# Side-chain substitutions in an antibody Fv directed at a VRR-NUC domain protein

The target, a VRR-NUC domain-containing protein from Paracoccaceae: MVTSDFKLTSTLEATVEDTVIAWAENNGWVHRFMSYRGRRGCPDSFFFGFGVIVMIEFKKPKKGLDRLQIEEHRRLEDAGLRPWVVSKAETGIEILRRMMK

The starting antibody Fv: VH: EVQLVESGGGLVQPGGSLRLSCAASGYNFNNYYINWVRQAPGKGLEWVGDIFPGNDFINYNQNFKDRFTISRDKSKNTAYLQMNSLRAEDTAVYYCARTRTLPAVYFYLDYWGQGTLVTVSS VL: DIQMTQSPSSLSASVGDRVTITCRASESIDDDDDSYFNWFQQKPGKAPKLLIYSDDYLQSGVPSRFSGSGSGTDFTLTISSLQPEDFATYYCHQTSIFYSAFGQGTKVEIK

In silico complex, binder last:
């Protein structure tokens, strides 16, 4: 009883990230959770495939990035990359689908 | 100074093609979407599409996706709008405008070019 | 894709009047951190000018008589005391990662 309520809650909270990763791995992407050694602000998820790397930070709706994440996203964009911030599975999947070409 | 300058407009016959350019300066071209927005005489604003130059991520208004192509040349800090199979209703002033994505919670068109006129008529 | 419907299409007003323009999105914007709502002003022969971004933030250089409010599907631009330079066309605007749309515009004219 208590265990099933806990599992349901955990499943609902993790569904977006897990859904995108599952789709990506079924569609030719290699996913890795990432962190930097000795540095903060790394986007959580990297997707490798099709000659590109796609970085996605999964956030709840209206949840902004913290200051260290904002600064790192700025540095990555200055380097010509586009780290994404995503709150919906459909959004993450569509980003990956478009980058497959 | 942030500047966006459209060029390439002109008179073209129905069925013809035209390529517009949006030359950007005064900021890091790779960090901002370039949007194409058009306005027919006496009408409202219509979004055509956009591109994120850093990774070539492109979106289209579905009304144009079969005839219009957006691209960019990072070495020239320039975005392009290739328009094919032009019709009289494509007559409009075409603007480019930029959108900041960082932090990813803010999307707004803060700087616009002056526009370039495309006239499609026989 | 989200459709934006403005009301009214036009209005006539006098200097000093309080003016309210409304905009309705075909889908809720509140539950989507990928979507944002903005307001633009356009005068004849000129490019549009950003007034309000992210629902209610004033762009730099925009007078405080302009304000934005609303959430979900219903958004409002208010001009608290109309000035001669405010006679223009106003557009609401939604943007996201994948799509952007303008309302059809509201022309504010001298009464």
């Amino acid at each position: 009883m208590v265990t099933s309520d806990f599992k349901l809650t955990s499943t609902l909270e993790a569904t977006v990230e897990d859904t995108v990763i599952a789709w990506a791995e079924n569609n030719g992407w290699v996913h890795r959770f990432m962190s930097y050694r000795g540095r903060r602000g790394c986007p959580d998820s990297f997707f490798f495939g099709f000659g590109v790397i796609v970085m996605i930070e999964f956030k709840k709706p209206k949840k902004g990035l913290d200051r260290l994440q904002i600064e790192e996203h700025r540095r990555l964009e200055d380097a010509g990359l586009r780290p994404w911030v995503v709150s919906k599975a459909e959004t993450g999947i569509e980003i990956l689908r478009r980058m497959m070409k | 100074e942030v500047q966006l300058v459209e060029s390439g407009g002109g008179l073209v016959q129905p069925g013809g093609s035209l390529r517009l350019s949006c030359a950007a300066s005064g900021y890091n071209f790779n960090n901002y979407y370039i949007n194409w927005v058009r306005q027919a005489p006496g009408k409202g604003l219509e979004w055509v599409g956009d591109i994120f130059p850093g990774n070539d991520f492109i979106n289209y208004n579905q009304n144009f996706k079969d005839r219009f192509t957006i691209s960019r040349d990072k070495s020239k800090n320039t975005a392009y709008l290739q328009m094919n199979s032009l019709r009289a209703e494509d007559t409009a002033v075409y603007y480019c405008a930029r959108t900041r994505t960082l932090p990813a919670v803010y999307f707004y068109l803060d700087y616009w070019g002056q526009g370039t006129l495309v006239t499609v008529s026989s | 894709d989200i459709q934006m419907t403005q009301s009214p299409s036009s209005l006539s007003a006098s200097v000093g009047d309080r003016v309210t323009i409304t905009c309705r999105a075909s889908e809720s914007i509140d539950d989507d951190d990928d979507s944002y709502f903005n307001w633009f002003q356009q005068k004849p022969g000129k490019a549009p000018k950003l007034l309000i971004y992210s629902d209610d933030y004033l762009q730099s250089g925009v007078p405080s008589r302009f304000s934005g409010s609303g959430s979900g599907t219903d958004f409002t631009l208010t001009i608290s005391s109309l000035q001669p330079e405010d006679f223009a066309t106003y557009y609401c605007h939604q943007t996201s990662i994948f799509y952007s749309a303008f309302g059809q515009g509201t022309k504010v004219e001298i009464k």

Numbering runs sequentially along each chain. Antibody residues are marked heavy or light, and unmarked residues belong to the target.

The site spans a helix bearing R74, E77 and D78, a loop and strand from G80 to K88, and a helix bearing T91, E94, I95 and R98. At the start, CDR-H1 and CDR-H3 meet the first helix, CDR-H2 lies across R82, W84 and R98, and the light chain reaches K62, K88 and the second helix.

Nothing is measured in a laboratory: structures and outcomes alike are computed predictions. Each trial modifies the reference, the best design up to that point, and is compared with it.

## Trial 1

The variant with heavy F52→Y and G54→N, both in CDR-H2, is predicted to bind more strongly. Heavy Y52 keeps the ring against R82 and adds a hydroxyl, gaining a hydrogen bond to E77. Heavy N54 packs against G80 and hydrogen-bonds to its backbone, which the glycine only grazed. These polar additions plausibly outweigh the loss of light-chain packing at P61 and K88, though their shares cannot be separated. Both enter the reference.

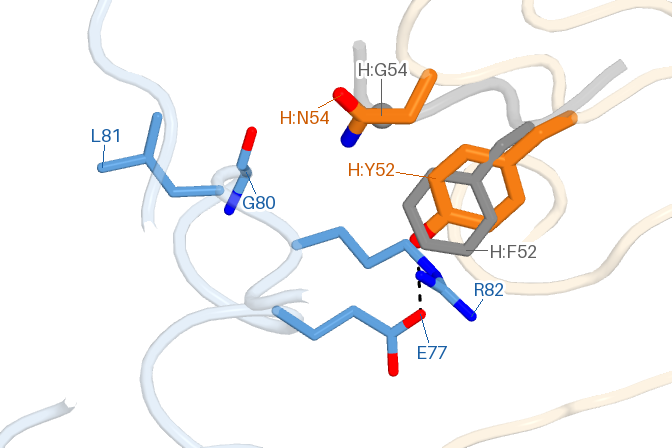
Heavy F52→Y and G54→N beside E77, G80 and R82, with old side chains in gray, new ones in orange and target residues in blue. In every panel, a dashed line is a polar contact in that particular model; the description keeps to bonds found in a majority of the models.

## Trial 2

For this binder, light D30→Y with light F98→A is predicted to hinder binding severely. In the reference, light D30 in CDR-L1 forms a salt bridge with K62, and light F98 in CDR-L3 covers T91, E94, I95 and R98. The variant has no reliable modelled pose, so losing the charge, the ring or both could be responsible.

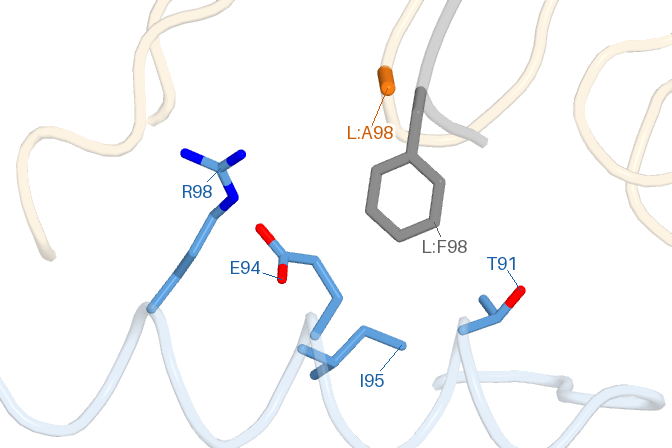
Light F98→A with T91, E94, I95 and R98.

## Trial 3

Once heavy D56→L and A104→L are in the sequence, expected affinity is lower. Heavy L56 trades a faint contact with K101 for packing on M99. In CDR-H3, heavy A104 rested against I70, whereas the leucine merely brushes G64. The larger side chain may fit poorly there, and new polar contacts elsewhere, to E77, R82 and K88, apparently do not compensate.

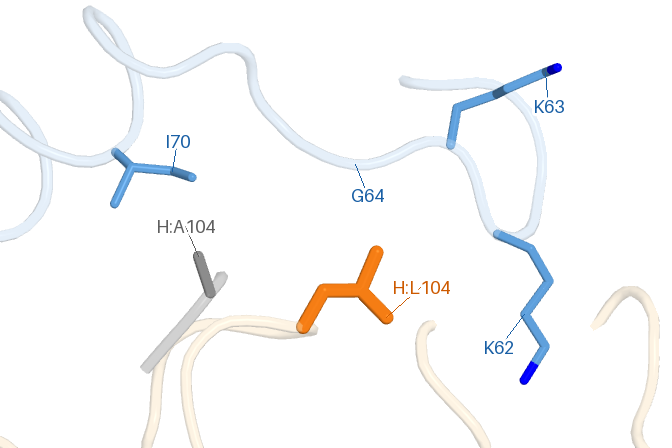
Heavy A104→L near K63, G64 and I70.

## Trial 4

The variant with heavy R100→Y and light I97→V is predicted to bind less strongly. Heavy R100 in CDR-H3 forms a salt bridge with E77, while the neutral tyrosine only skims R74. Light V97 retains the isoleucine's packing on W84. The lost charge pair is the more visible explanation, although the shorter light-chain side chain may also contribute.

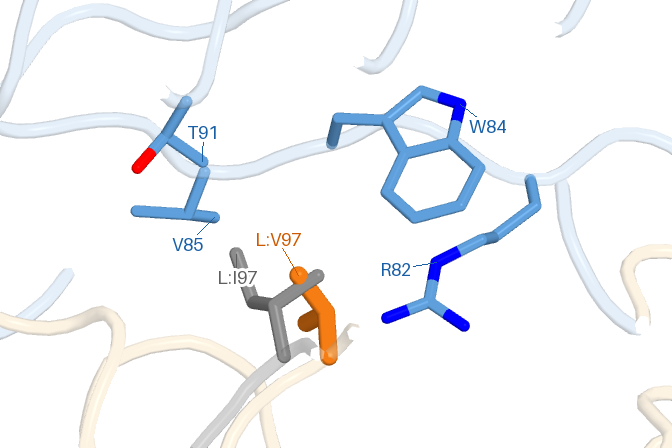
Light I97→V with R82, W84, V85 and T91.

## Trial 5

Heavy A104→D is roughly binding-neutral in the prediction. The aspartate largely gives up the alanine's contact with I70, as suits a charged group beside a hydrocarbon. Gains elsewhere may offset this, including a hydrogen bond from heavy N54 to the E77 backbone and a salt bridge between light D32 and K88. The reference keeps the alanine.

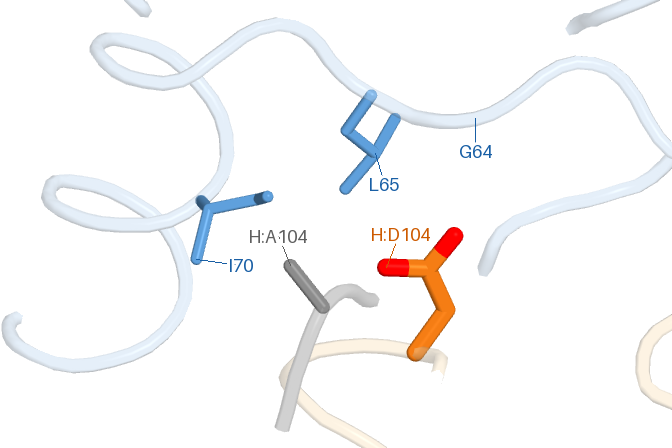
Heavy A104→D near G64, L65 and I70.

## Trial 6

With heavy N31→S and F57→V, expected affinity is far lower. Heavy N31 in CDR-H1 packs against E77 and hydrogen-bonds to D78, while heavy F57 in CDR-H2 lies against W84 and R98, an aromatic and a cation that both suit a phenyl ring. The smaller replacements may fall short of these partners, but the pose is too uncertain to tell.

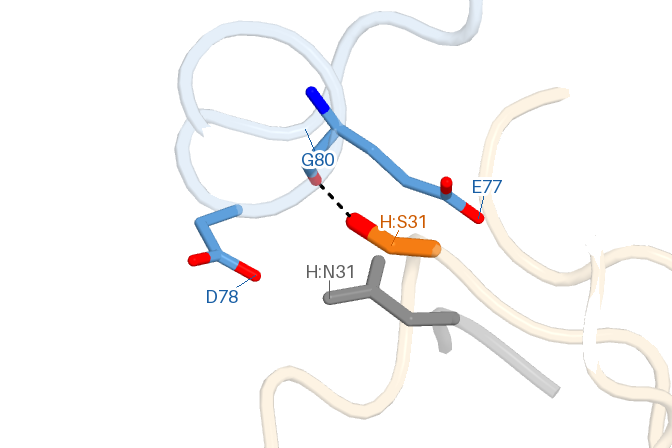
Heavy N31→S with E77, D78 and G80.

## Trial 7

The light D32→F variant is predicted to bind more strongly. This CDR-L1 aspartate only grazes P61 and K88, and the phenylalanine only grazes K88, so local contacts do not explain the gain. Hydrogen bonds appear between heavy N54 and the E77 backbone and between the heavy T101 backbone and R82, but each has appeared before without improvement. Light F32 joins the reference.

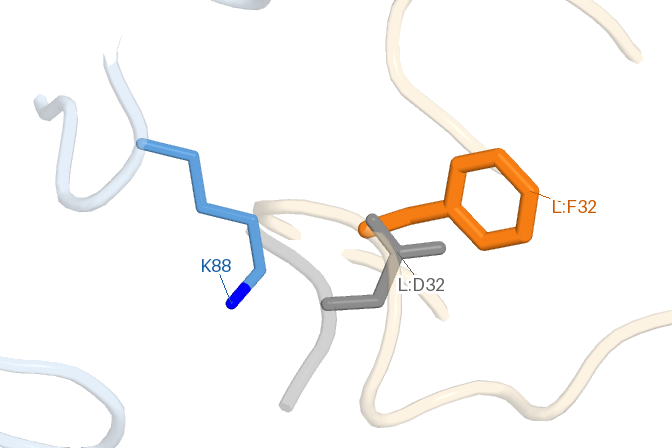
Light D32→F beside K88.

## Trial 8

Heavy Y33→L is predicted to hinder binding greatly. The CDR-H1 tyrosine makes only marginal contact with R82 and W84, and the leucine has no stable contact. Its neighbours rearrange, however: heavy N31, Y52 and N54 all lose interactions with E77, while the latter two gain packing around L81, R82 and W84. The tyrosine may therefore serve mainly to position the surrounding loops.

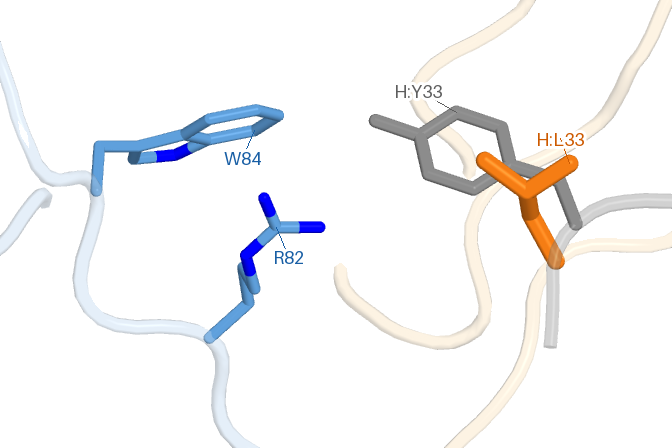
Heavy Y33→L near R82 and W84.

## Trial 9

Once heavy N55→L and A104→D are present, expected affinity is about the same. Heavy N55 packs against M99, whereas the leucine lies on R82 and W84. Heavy D104 this time retains the I70 contact and adds a salt bridge to R74. Both changes look chemically suitable, and the contacts do not explain the lack of gain. The reference is unchanged.

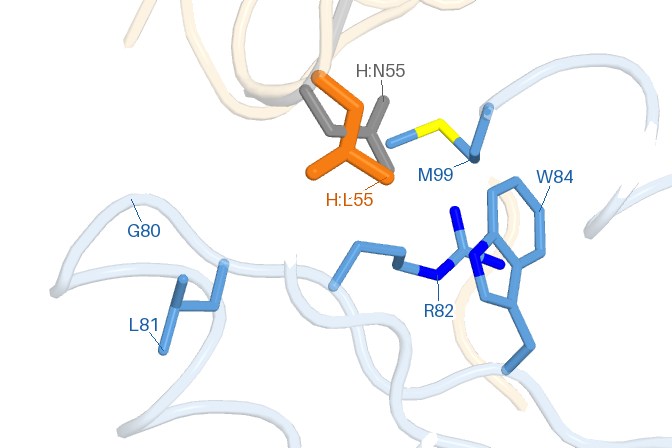
Heavy N55→L with R82, W84 and M99.

## Trial 10

The variant with heavy L102→F and light I97→T is predicted to bind far less strongly. Heavy L102 in CDR-H3 fits among H73, R74, E77 and R82, but the phenylalanine keeps only the first two. Light residue 97 lies loosely against W84 and T91 in either form. A rigid ring may fit worse than leucine, though the polar threonine cannot be excluded as a cause.

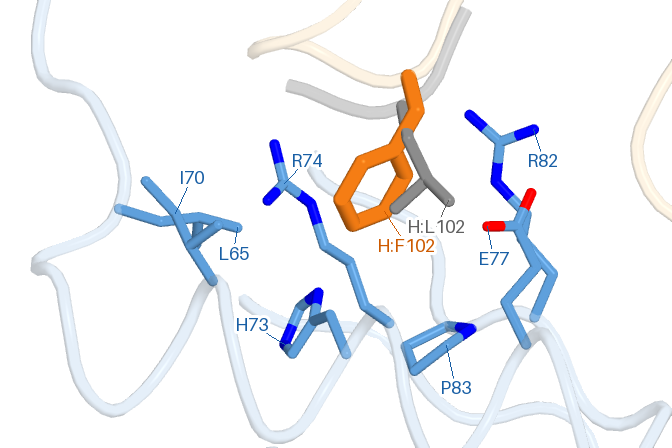
Heavy L102→F among H73, R74, E77 and R82.

## Trial 11

Light D34→F with light F98→T is predicted to hinder binding severely, and no dependable pose emerges. Light D34 in CDR-L1 has only a faint contact with V85, whereas light F98 covers T91, E94 and I95. As in trial 2, a large decline accompanies removal of that ring, which suggests it matters, although both trials include a second substitution.

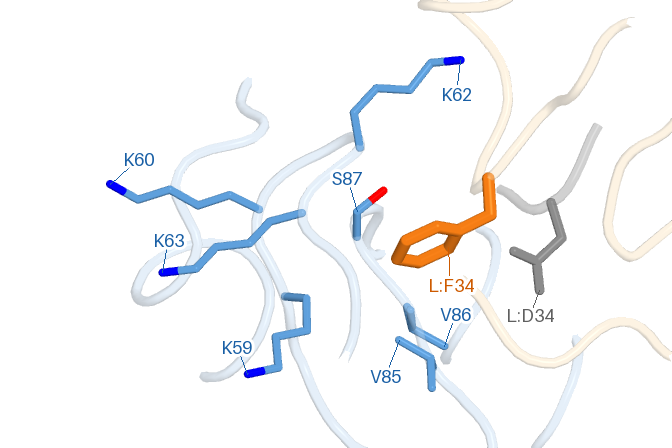
Light D34→F near K62, V85, V86 and S87.

## Trial 12

With light D31→E, expected affinity is essentially unchanged. Both acidic side chains make only slight contact with K88. The extra methylene preserves the charge and creates no new interaction, consistent with a peripheral position in CDR-L1. The aspartate stays.

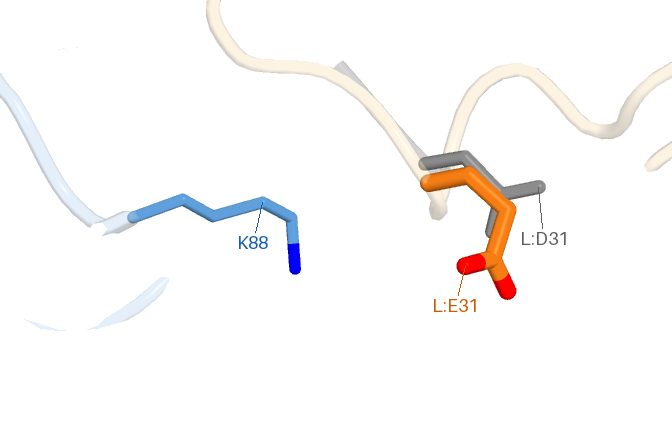
Light D31→E beside K88.

## Trial 13

The variant with heavy N54→Y and light F32→V is predicted to bind far less strongly. Heavy N54 packs against G80 and hydrogen-bonds to the backbones of E77 and R82, a close arrangement that tyrosine may be too bulky to reproduce. Light F32 scarcely contacts K88, yet its introduction helped in trial 7. Without a reliable pose, either substitution remains a candidate.

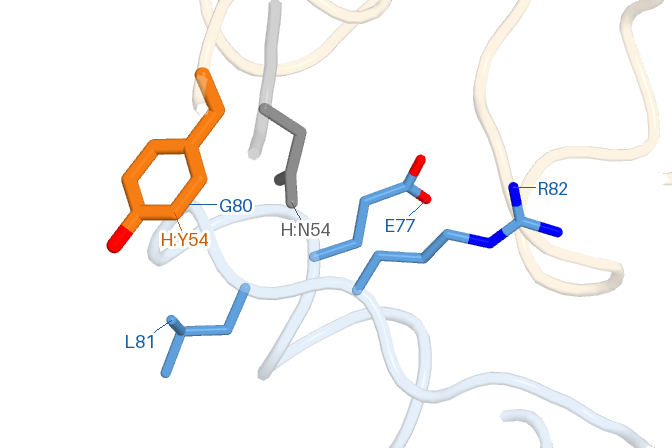
Heavy N54→Y with E77, G80, L81 and R82.

## Trial 14

Heavy T101→Y is predicted to hinder binding. This CDR-H3 threonine hydrogen-bonds to R82 through both backbone and side chain, while the tyrosine hardly reaches that residue. Heavy L102 also loses E77, although light I97 gains packing on W84 and I95. A small hydroxyl-bearing side chain seems to hold this loop in place better than a large one.

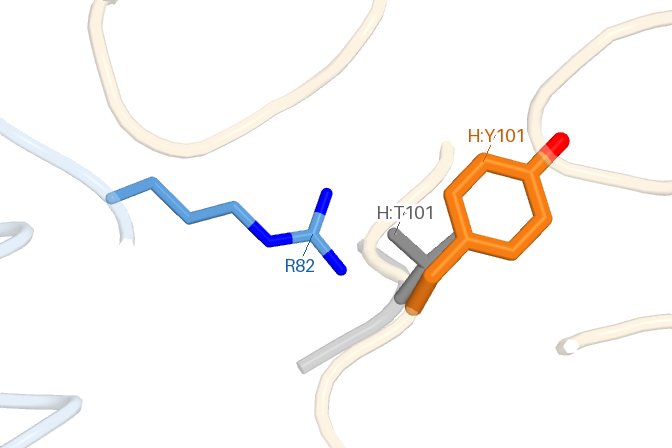
Heavy T101→Y beside R82.

## Trial 15

Once heavy Y52→F and L102→F are in the sequence, expected affinity is much lower. Heavy F52 still packs against R82 but cannot hydrogen-bond to E77. Heavy F102 keeps H73 and R82, but leaves R74 and E77 for P83, W84 and V85. Heavy N54 and T101 also lose hydrogen bonds. Together with trial 10, this suggests that phenylalanine suits heavy position 102 poorly, though it is never tested alone.

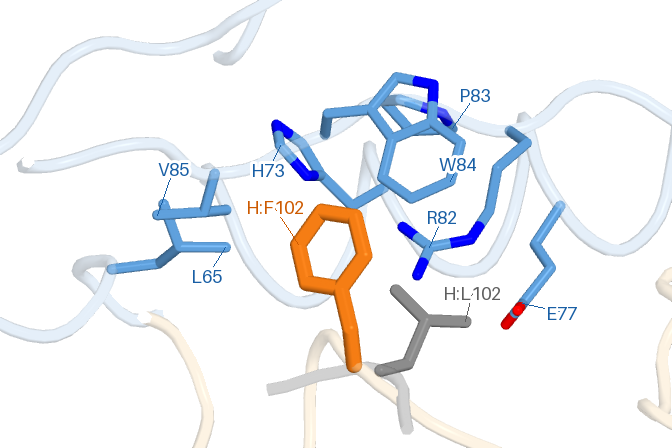
Heavy L102→F with H73, E77, R82, P83, W84 and V85.

## Trial 16

The variant with heavy N55→L and light D33→Y is predicted to bind more strongly. Heavy L55 again exchanges M99 for R82 and W84. Light D33 in CDR-L1 packed against V86, S87 and T91 and hydrogen-bonded to S87, K88 and T91, whereas the tyrosine lies against E90 and E94.

The pose shifts. Light D34 now bonds to the S87 backbone, heavy N28 to D78, and heavy A104 packs against V85, while heavy R100, T101 and L102 lose contacts with E77 or R82. The tyrosine may extend coverage of the helix while its neighbour takes over the polar role. Heavy L55 brought no gain in trial 9, but its share here is unresolved. Both enter the reference.

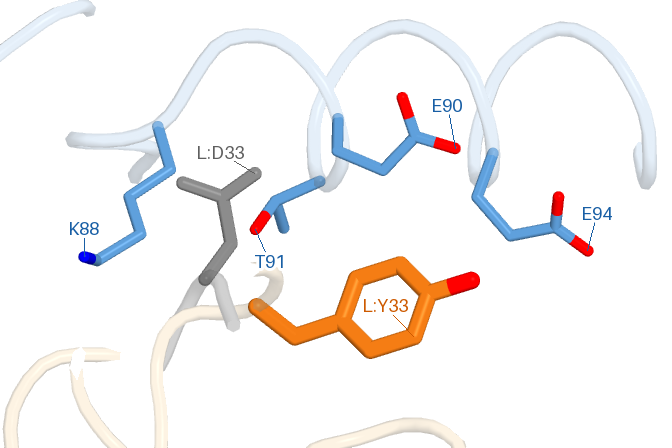
Light D33→Y with K88, E90, T91 and E94, the old binder overlaid on the new pose.

## Trial 17

Heavy N54→D with light Y57→L is predicted to hinder binding. Heavy D54 still packs against G80 but loses the hydrogen bond to the E77 backbone, plausibly because a carboxylate cannot donate to a carbonyl as an amide can. Light residue 57, in CDR-L2, has no stable target contact in either form, though it could act indirectly. Light F98 gains packing on R98, but the reference stands.

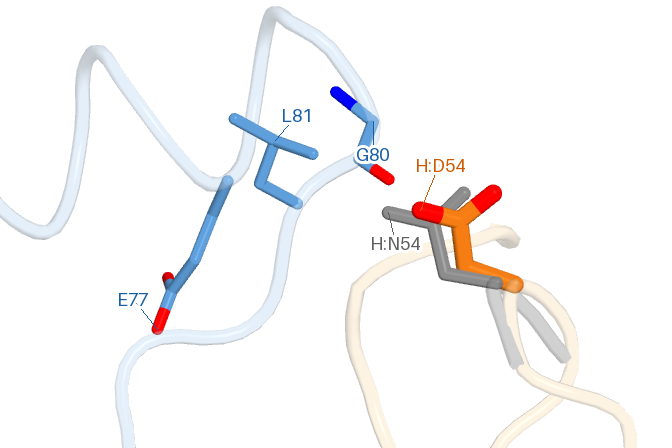
Heavy N54→D with E77, G80 and L81.

## The resulting design

The best design is that of trial 16, carrying heavy F52→Y, G54→N and N55→L with light D32→F and D33→Y. It is predicted to bind far more strongly than the start, and its interface is modelled with confidence.

Its sequence: VH: EVQLVESGGGLVQPGGSLRLSCAASGYNFNNYYINWVRQAPGKGLEWVGDIYPNLDFINYNQNFKDRFTISRDKSKNTAYLQMNSLRAEDTAVYYCARTRTLPAVYFYLDYWGQGTLVTVSS VL: DIQMTQSPSSLSASVGDRVTITCRASESIDDFYDSYFNWFQQKPGKAPKLLIYSDDYLQSGVPSRFSGSGSGTDFTLTISSLQPEDFATYYCHQTSIFYSAFGQGTKVEIK

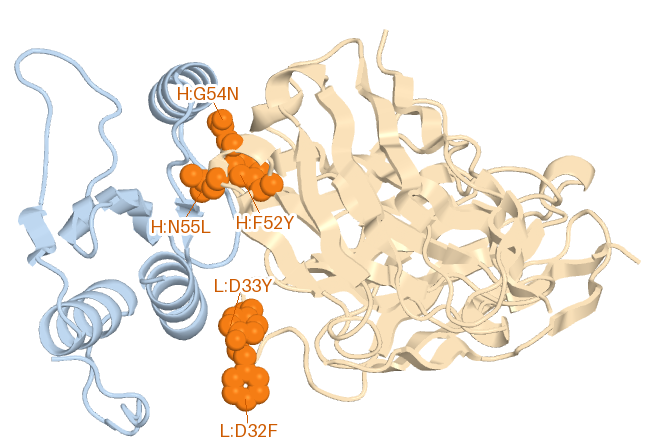
The final complex, with the target in pale blue, the binder in pale orange and side chains that differ from the start as orange spheres.

## What the predictions favor for this target

Around E77, D78 and G80, the predictions favor hydrogen-bond donors, supplied by the asparagines at heavy 28, 31 and 54. Across R82, W84 and I95, they favor aromatic and aliphatic packing from heavy Y52, L55 and F57 and light I97, with heavy I58 and N59 hydrogen-bonding to R98. The helix from E90 to I95 suits rings, light Y33 and F98, while light D34 provides a small polar partner for S87, K88 and T91.

Some preferences are not evident from the final contacts. Heavy Y33 and T101 and light F32 each outperform the one alternative compared in isolation. Conversely, added salt bridges from heavy D104 or light D32 bring no predicted gain.

The substitutions to avoid are leucine at heavy 33 and tyrosine at heavy 101. On the weaker evidence of paired substitutions, the predictions also disfavor small residues at heavy 57 or light 98, tyrosine at heavy 100, phenylalanine at heavy 102, and a bulky or acidic replacement for heavy N54.